# A nanobody against the Neorickettsia ribonuclease P protein

The surface covered by this nanobody, on the protein component of Neorickettsia ribonuclease P, comprised a helix, an exposed strand edge and a hydrophobic patch, bordered by basic residues. All structures and binding changes described here were computed, and none was measured.

Target sequence: MRLRGVKILSGRTFRYYQCNSFGCRSGSILLLISRGTTVEPVVGFIVTKKVGSAVKRNKVRRKLRGLLPFLVSMKKLLNRAYIFIPSPASVFSDFSAMREDVLSCLERAGRSH

Starting nanobody: QVQLQESGGGTVQPGGSLKLSCSAAPEGGSTILSMGWFRQAPGQEREFVAGILFVIDSPYYADSVKGRFTISRDNAMNAVYLQMNSVKAEDTAVYYCAAQLENDEGIIFTEVKYWGQGTQVTVSS

Predicted structure:
Amino acid sequence: MRLRGVKILSGRTFRYYQCNSFGCRSGSILLLISRGTTVEPVVGFIVTKKVGSAVKRNKVRRKLRGLLPFLVSMKKLLNRAYIFIPSPASVFSDFSAMREDVLSCLERAGRSH
Amino acid sequence: QVQLQESGGGTVQPGGSLKLSCSAAPEGGSTILSMGWFRQAPGQEREFVAGILFVIDSPYYADSVKGRFTISRDNAMNAVYLQMNSVKAEDTAVYYCAAQLENDEGIIFTEVKYWGQGTQVTVSS
């Protein structure tokens, strides 16, 4: 599954990138960023049942997915794997707050990674 | 901050089994990102054995222990267990419980900040 400029991971490939990834939380978003490089930026979303009903989980997933065009256009994604793991509080986060949380994690990863 | 307390170490025969336990007491409402086990044999560096990412309940194992060791957690408690089966002489080491918090940034299972005191496991005839 693909969005222009980024590949979206399926669930089985998540395990390959989870160990030895840089982990960072800001607000309702935990972001894992692979140490290893990829051919192109890849992203994954892990929205657990703790977030809520299927409807709530799908809404959160759509908000996170909606950030991708912005992140691609602003060149915020390197050739790495990015796994987004929202907390239950993300149900109540607006798009702007979610964006700032993701940008905060990406900035911290750039300084440490 | 998180305080870690291990137990369950001891002497076991080759081919035998042993179960290690670790409880965590995070301070200030901190959320645990991961817990796991590292080990250090005399004259060697501390090495990863097994770990769990709490947010997704995913276990991870070093190649040297796959199929022999199983890591699990207590869903109601911040505790992890290492079931060591089919133990070998090379499993002799001090085993350290390890934790990472969601508020701390770092490489998962590599940049560990919180350690237990260690528990000795000795595999001998």

Residues are numbered sequentially along each chain, not by an antibody scheme, and belong to the binder unless assigned to the target. Each mutant was made from, and compared with, the best design so far, called the baseline.

## CDR3 and CDR2 along the strand and helix

The first mutant carried leucine in place of Gly106, a CDR3 residue whose backbone hydrogen-bonded to that of the target's Gly23. With this replacement, predicted affinity rose, and the mutant became the baseline. Leucine kept the bond but added no packing, so the gain may have been indirect: in CDR2, Val55 and Ile56 newly reached the target's Leu30 and Phe14.

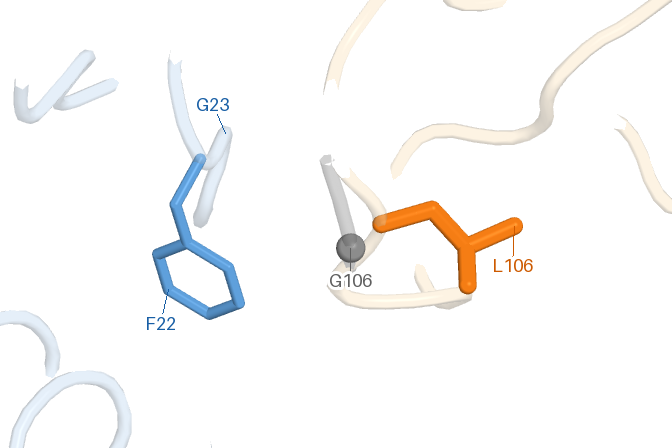
Leucine in place of Gly106 near the target's Phe22 and Gly23, with old side chains gray, new ones orange and target residues blue. Dashes in these pictures mark polar contacts in a single prediction; only those that persist from model to model count as bonds in the text.

Arginine in place of Glu102 altered a CDR3 residue that lay against the target's Arg25 and formed a salt bridge with it. Modelled binding weakened greatly, and no reliable pose emerged. The reversal probably turned attraction into repulsion.

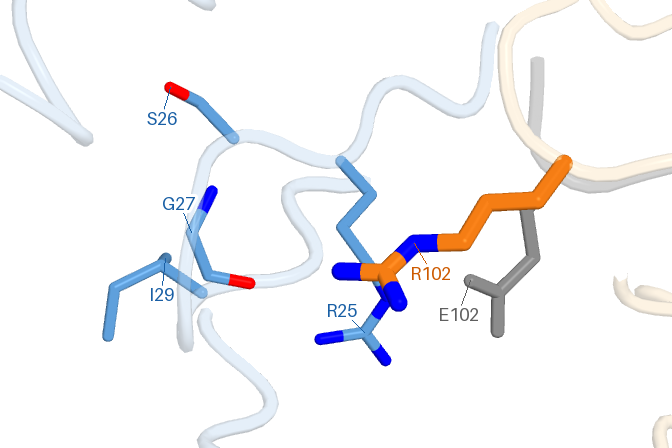
Arginine in place of Glu102, overlaid on the earlier pose, with the target's Arg25, Ser26, Gly27 and Ile29.

One mutant combined tyrosine in place of Leu53 with arginines in place of Ser58 and Leu106. The old residues had contacted the target's Phe14, Gln18 and Gly23, respectively. The main finding was a far weaker predicted interaction, without a dependable pose. Added positive charge may have suited this basic surface poorly, but no single replacement could be blamed.

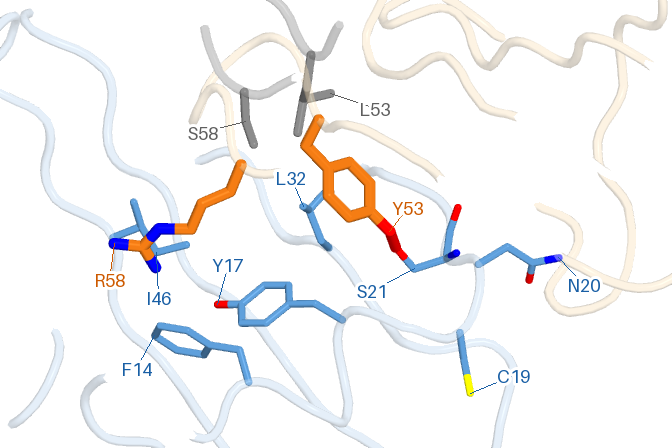
Tyrosine in place of Leu53 and arginine in place of Ser58, with target residues including Phe14, Tyr17 and Leu32.

Another carried phenylalanine in place of Tyr60, glutamine in place of Glu102 and glycine in place of Glu111. Tyr60 had rested on the target's Gln18 and Cys19, Glu102 had paired with its Arg25, and Glu111 had grazed its His113. This mutant was predicted to bind far more loosely and could not be placed with confidence. Losing the salt bridge was a plausible cause, though not an isolated one.

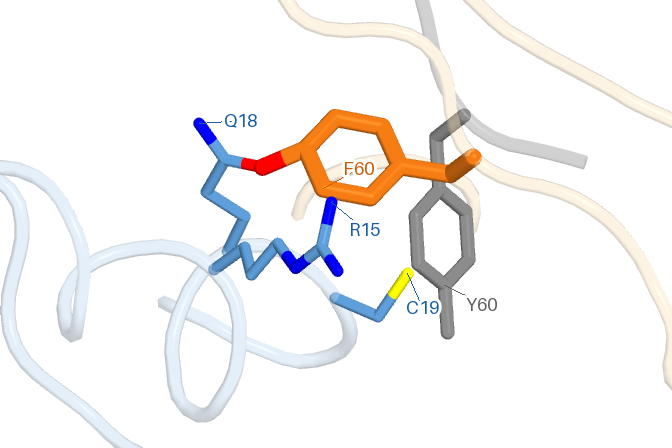
Phenylalanine in place of Tyr60, with the target's Arg15, Gln18 and Cys19.

## The middle of CDR3

Proline in place of Leu106 changed the residue bonded to the backbone of the target's Gly23. It was probably a neutral change, and the baseline stood. Proline, which lacks an amide hydrogen, made no lasting contact. The pose shifted, and new contacts, including a bond from Gln100 to the backbone of the target's Ser21, may have compensated.

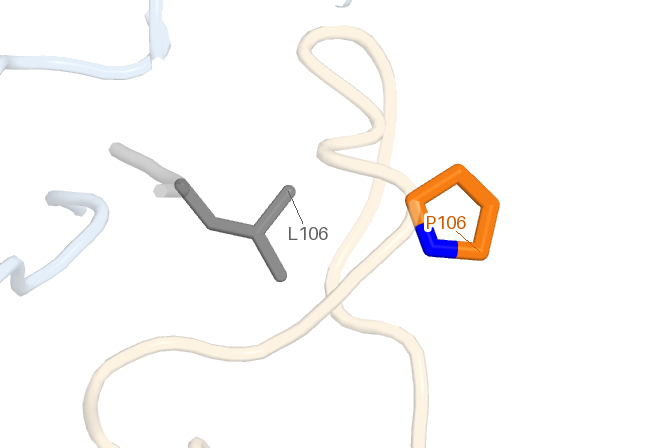
Proline in place of Leu106, with the old binder overlaid on the new pose.

Histidine in place of Leu106 probed the same backbone contact. With it, computed affinity fell. The bond to the target's Gly23 survived, leaving the loss unexplained.

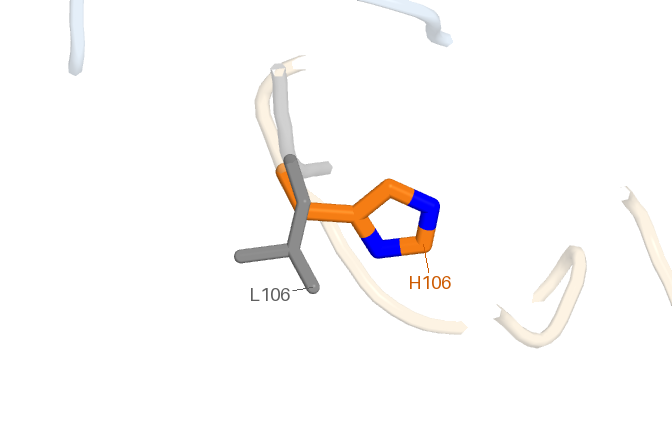
Histidine in place of Leu106, with no target residue close enough to draw.

Arginine in place of Ser58, lysine in place of Leu106 and proline in place of Ile108 came together. Ser58 and Leu106 had bonded to the target's Gln18 and Gly23, while Ile108 had paired with the backbone of its Asn20 and Ser21 and touched its Leu32. Predicted binding stayed about level, and the mutant was not retained. In a shifted pose, Arg58 made only slight contact, Lys106 had no steady partner and Pro108 met the target's Ser112. New bonds from Asn103 to the target's Gly23, Arg25 and Arg108 perhaps offset the losses.

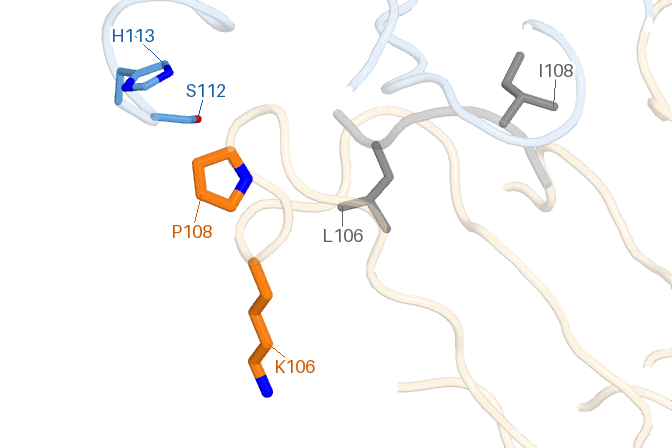
Proline in place of Ile108 and lysine in place of Leu106, with the old binder overlaid on the new pose, near the target's Ser112 and His113.

Arginine in place of Thr110 removed a residue that hydrogen-bonded to the target's Asn20. The modelled interaction strengthened, and this mutant became the baseline. Arginine instead lay against Asn20, where its longer side chain may have offered more contact surface.

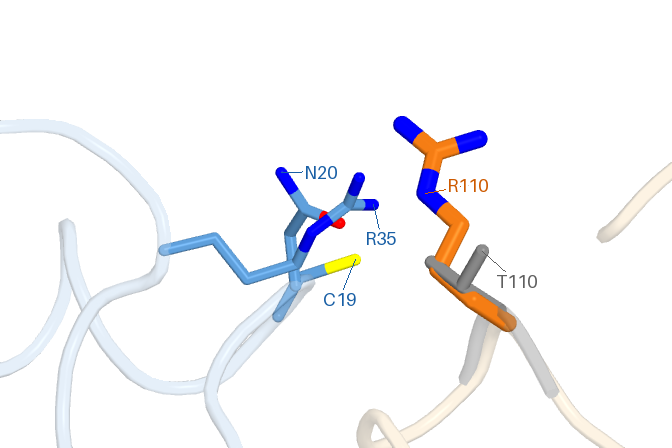
Arginine in place of Thr110, with the target's Cys19, Asn20 and Arg35.

The next mutant had threonine in place of Pro59, proline in place of Glu105 and glycine in place of Leu106, restoring the original residue there. Pro59 had skimmed the target's Gln18, Glu105 had touched its Phe22 and formed a salt bridge with its Arg108, and Leu106 had bonded to its Gly23. The mutant was expected to bind far more tightly and became the baseline. The backbone of Thr59 bonded to the target's Arg15, and that of Pro105 to its Arg35 and His113, while Gly106 made only light contact. Tyr60 gained a bond to the target's Gln18, and Asn103 to the backbone of its Arg25. Proline followed by glycine may have reshaped the loop favorably, although the credit could not be divided.

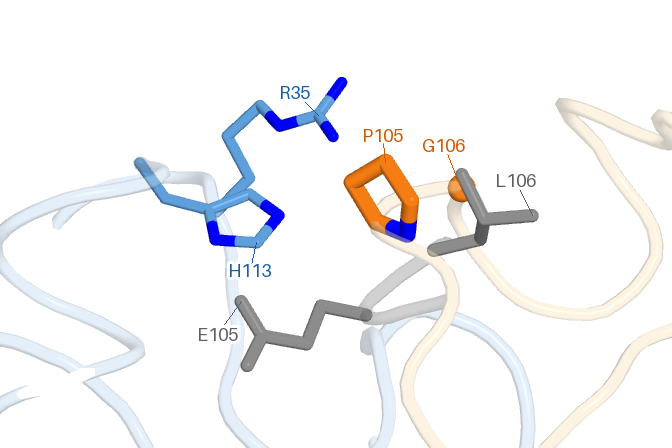
Proline in place of Glu105 and glycine in place of Leu106, with the old binder overlaid on the new pose, near the target's Arg35 and His113.

## The basic rim and the flanks of CDR3

Valine in place of Phe54, glycine in place of Glu102 and leucine in place of Ile108 were combined. Phe54 had brushed the target's Lys50, Glu102 had paired with its Arg25, and Ile108 had lain on its Cys19 and Ser21. The result was probably a much worse binder. Val54 remained peripheral and Leu108 kept the backbone bond to the target's Ser21. However, the salt bridge vanished along with the bonds from Asn103 to the target's Arg25 and Arg108, the likeliest explanation.

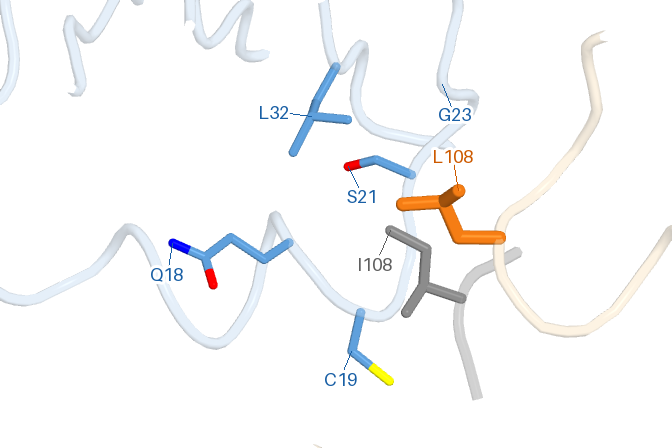
Leucine in place of Ile108, with the target's Gln18, Cys19, Ser21, Gly23 and Leu32.

Aspartate in place of Glu111 shortened a side chain that now formed a salt bridge with the target's Arg35. Predicted affinity held steady, and the baseline was unchanged. The bridge persisted, suggesting that either acid could reach.

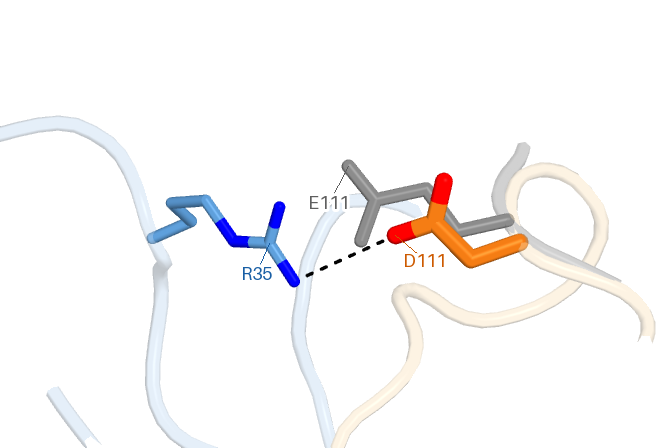
Aspartate in place of Glu111, with the target's Arg35.

Glutamine in place of Asp104 neutralized a residue that only grazed the target's Phe22 and Gly23. Computed binding remained much as it was, and the replacement was not kept. Glutamine found no stable partner, consistent with a peripheral position.

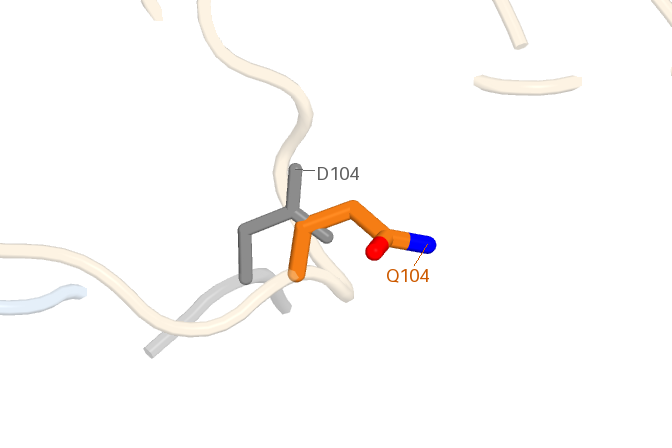
Glutamine in place of Asp104, with no target residue close enough to draw.

Phenylalanine in place of Ser30, in CDR1, accompanied aspartate in place of Glu111 and proline in place of Val112. Of the old residues, only Glu111 had steadily engaged the target, at Arg35. The predicted interaction was stronger, and all three were carried forward. Phe30 and Pro112 made no steady contact and Asp111 lost the bridge, while Leu33 gained packing on the target's Leu32. Since aspartate alone had been neutral, an indirect effect of the others on loop shape was plausible.

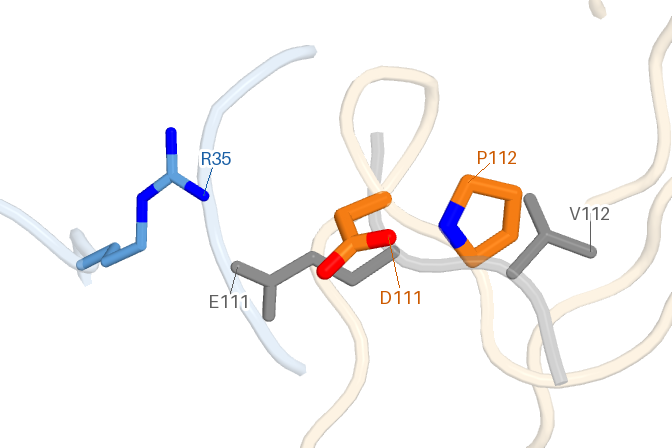
Aspartate in place of Glu111 and proline in place of Val112, with the target's Arg35.

## Side chains facing the strand and helix

A further mutant carried threonine in place of Pro105, asparagine in place of Phe109 and tryptophan in place of Arg110. Pro105 had lightly touched the target's Phe22, Phe109 had covered its Cys19, and Arg110 had sat near its like-charged Arg35. The mutant was predicted to bind far more loosely, with no trustworthy pose. Lost hydrophobic cover or altered loop shape could have been responsible.

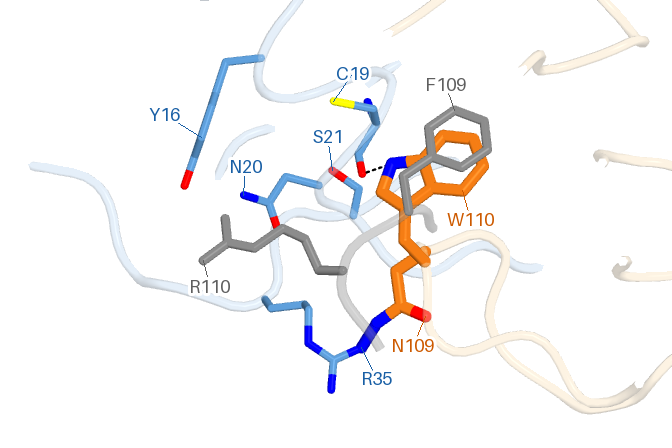
Tryptophan in place of Arg110 and asparagine in place of Phe109, with target residues including Cys19, Asn20 and Arg35.

Tyrosine in place of Asn103 was joined by methionine in place of Pro105 and valine in place of Ile108. Asn103 had bonded to the target's Gly23, Arg25 and Arg108, Pro105 had skimmed its Phe22, and Ile108 had contacted its Cys19 and Ser21. This was probably a far worse binder. Tyr103 lay against the target's Arg25, Met105 reached its Phe22 and Cys24, and Val108 kept the backbone pairing. The new packing apparently could not make up for the lost hydrogen bonds.

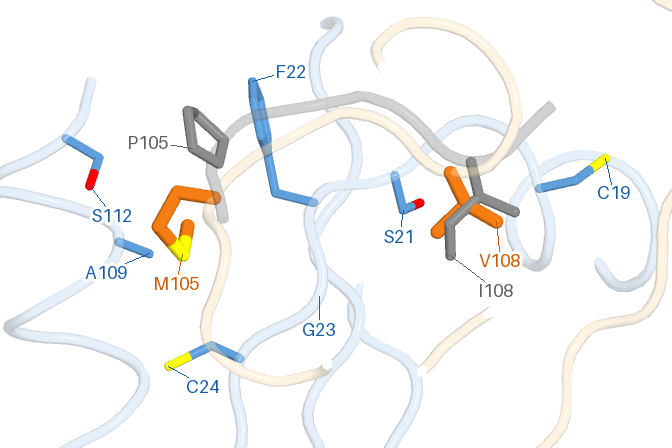
Valine in place of Ile108 and methionine in place of Pro105, with target residues including Cys19, Ser21, Phe22 and Cys24.

Glycine in place of Asn103 tested that hydrogen-bonding residue alone. With it, modelled affinity fell. Glycine merely brushed the target's Gly23, and even the backbone bond was lost, suggesting that the asparagine side chain had held this segment in position.

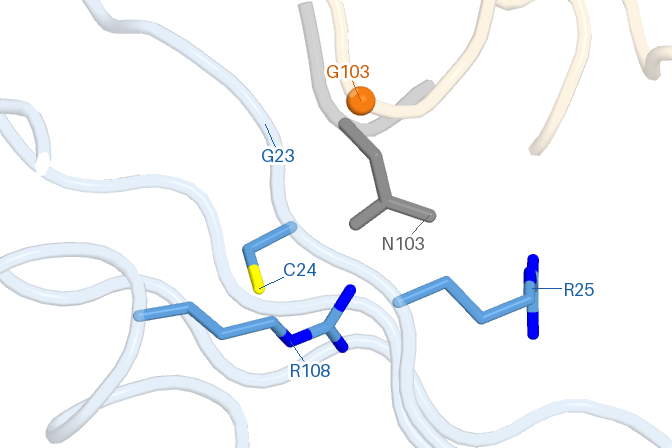
Glycine in place of Asn103, with the target's Gly23, Cys24, Arg25 and Arg108.

Phenylalanines in place of Ser58 and Tyr60 came with leucine in place of Pro105. Ser58 had grazed the target's Gln18, Tyr60 had bonded to it while resting on its Arg15 and Cys19, and Pro105 had brushed its Phe22. Predicted binding weakened greatly. Phe58 lay on the target's Arg15 and Gln18, Phe60 kept only Cys19, and Leu105 packed against Phe22. Asp57 and Thr59 lost their links to the target's Lys50 and Arg15, so hydrophobic contact seemed a poor exchange for polar anchoring.

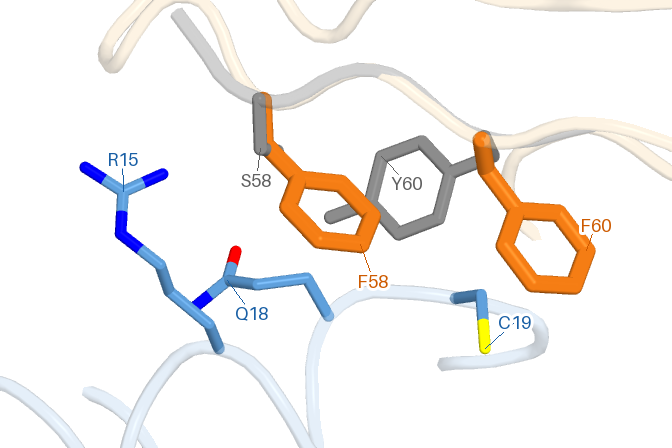
Phenylalanines in place of Tyr60 and Ser58, with the old binder overlaid on the new pose, near the target's Arg15, Gln18 and Cys19.

## What the target wants from a binder

The best design carried Phe30, Thr59, Pro105, Arg110, Asp111 and Pro112. It had a confidently modelled interface and was predicted to bind far better than the starting nanobody.

Final nanobody: QVQLQESGGGTVQPGGSLKLSCSAAPEGGFTILSMGWFRQAPGQEREFVAGILFVIDSTYYADSVKGRFTISRDNAMNAVYLQMNSVKAEDTAVYYCAAQLENDPGIIFRDPKYWGQGTQVTVSS

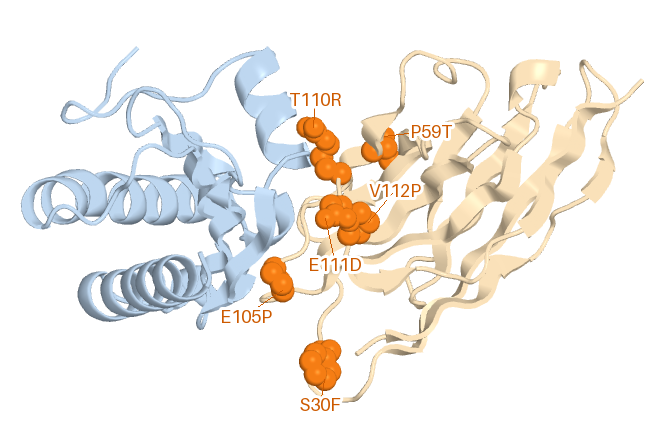
The final complex, with the target pale blue, the binder pale orange and side chains that differ from the start as orange spheres.

The predictions favored an acid at binder position 102, facing the target's Arg25, and asparagine at 103, bonding to its Gly23, Arg25 and Arg108. Single replacements supported both. The modelled interface also relied on hydrophobic residues at 107 to 109 along the target's Cys19 to Phe22, with backbone pairing at 108, and on aliphatic residues at 33, 55 and 56 over its hydrophobic patch. Asp57 met the target's Lys50, while Thr59 and Tyr60 anchored its helix at Arg15 and Gln18.

Evidence from combined replacements was less certain, but favored proline and glycine at 105 and 106 and the tyrosine hydroxyl at 60. Position 104 tolerated glutamine, and 111 either acid. The predictions argued against removing or reversing the charge at 102 and against trading polar anchors for hydrophobic bulk. Positive charge had to be judged site by site, since arginine was favored at 110 despite the target's nearby Arg35.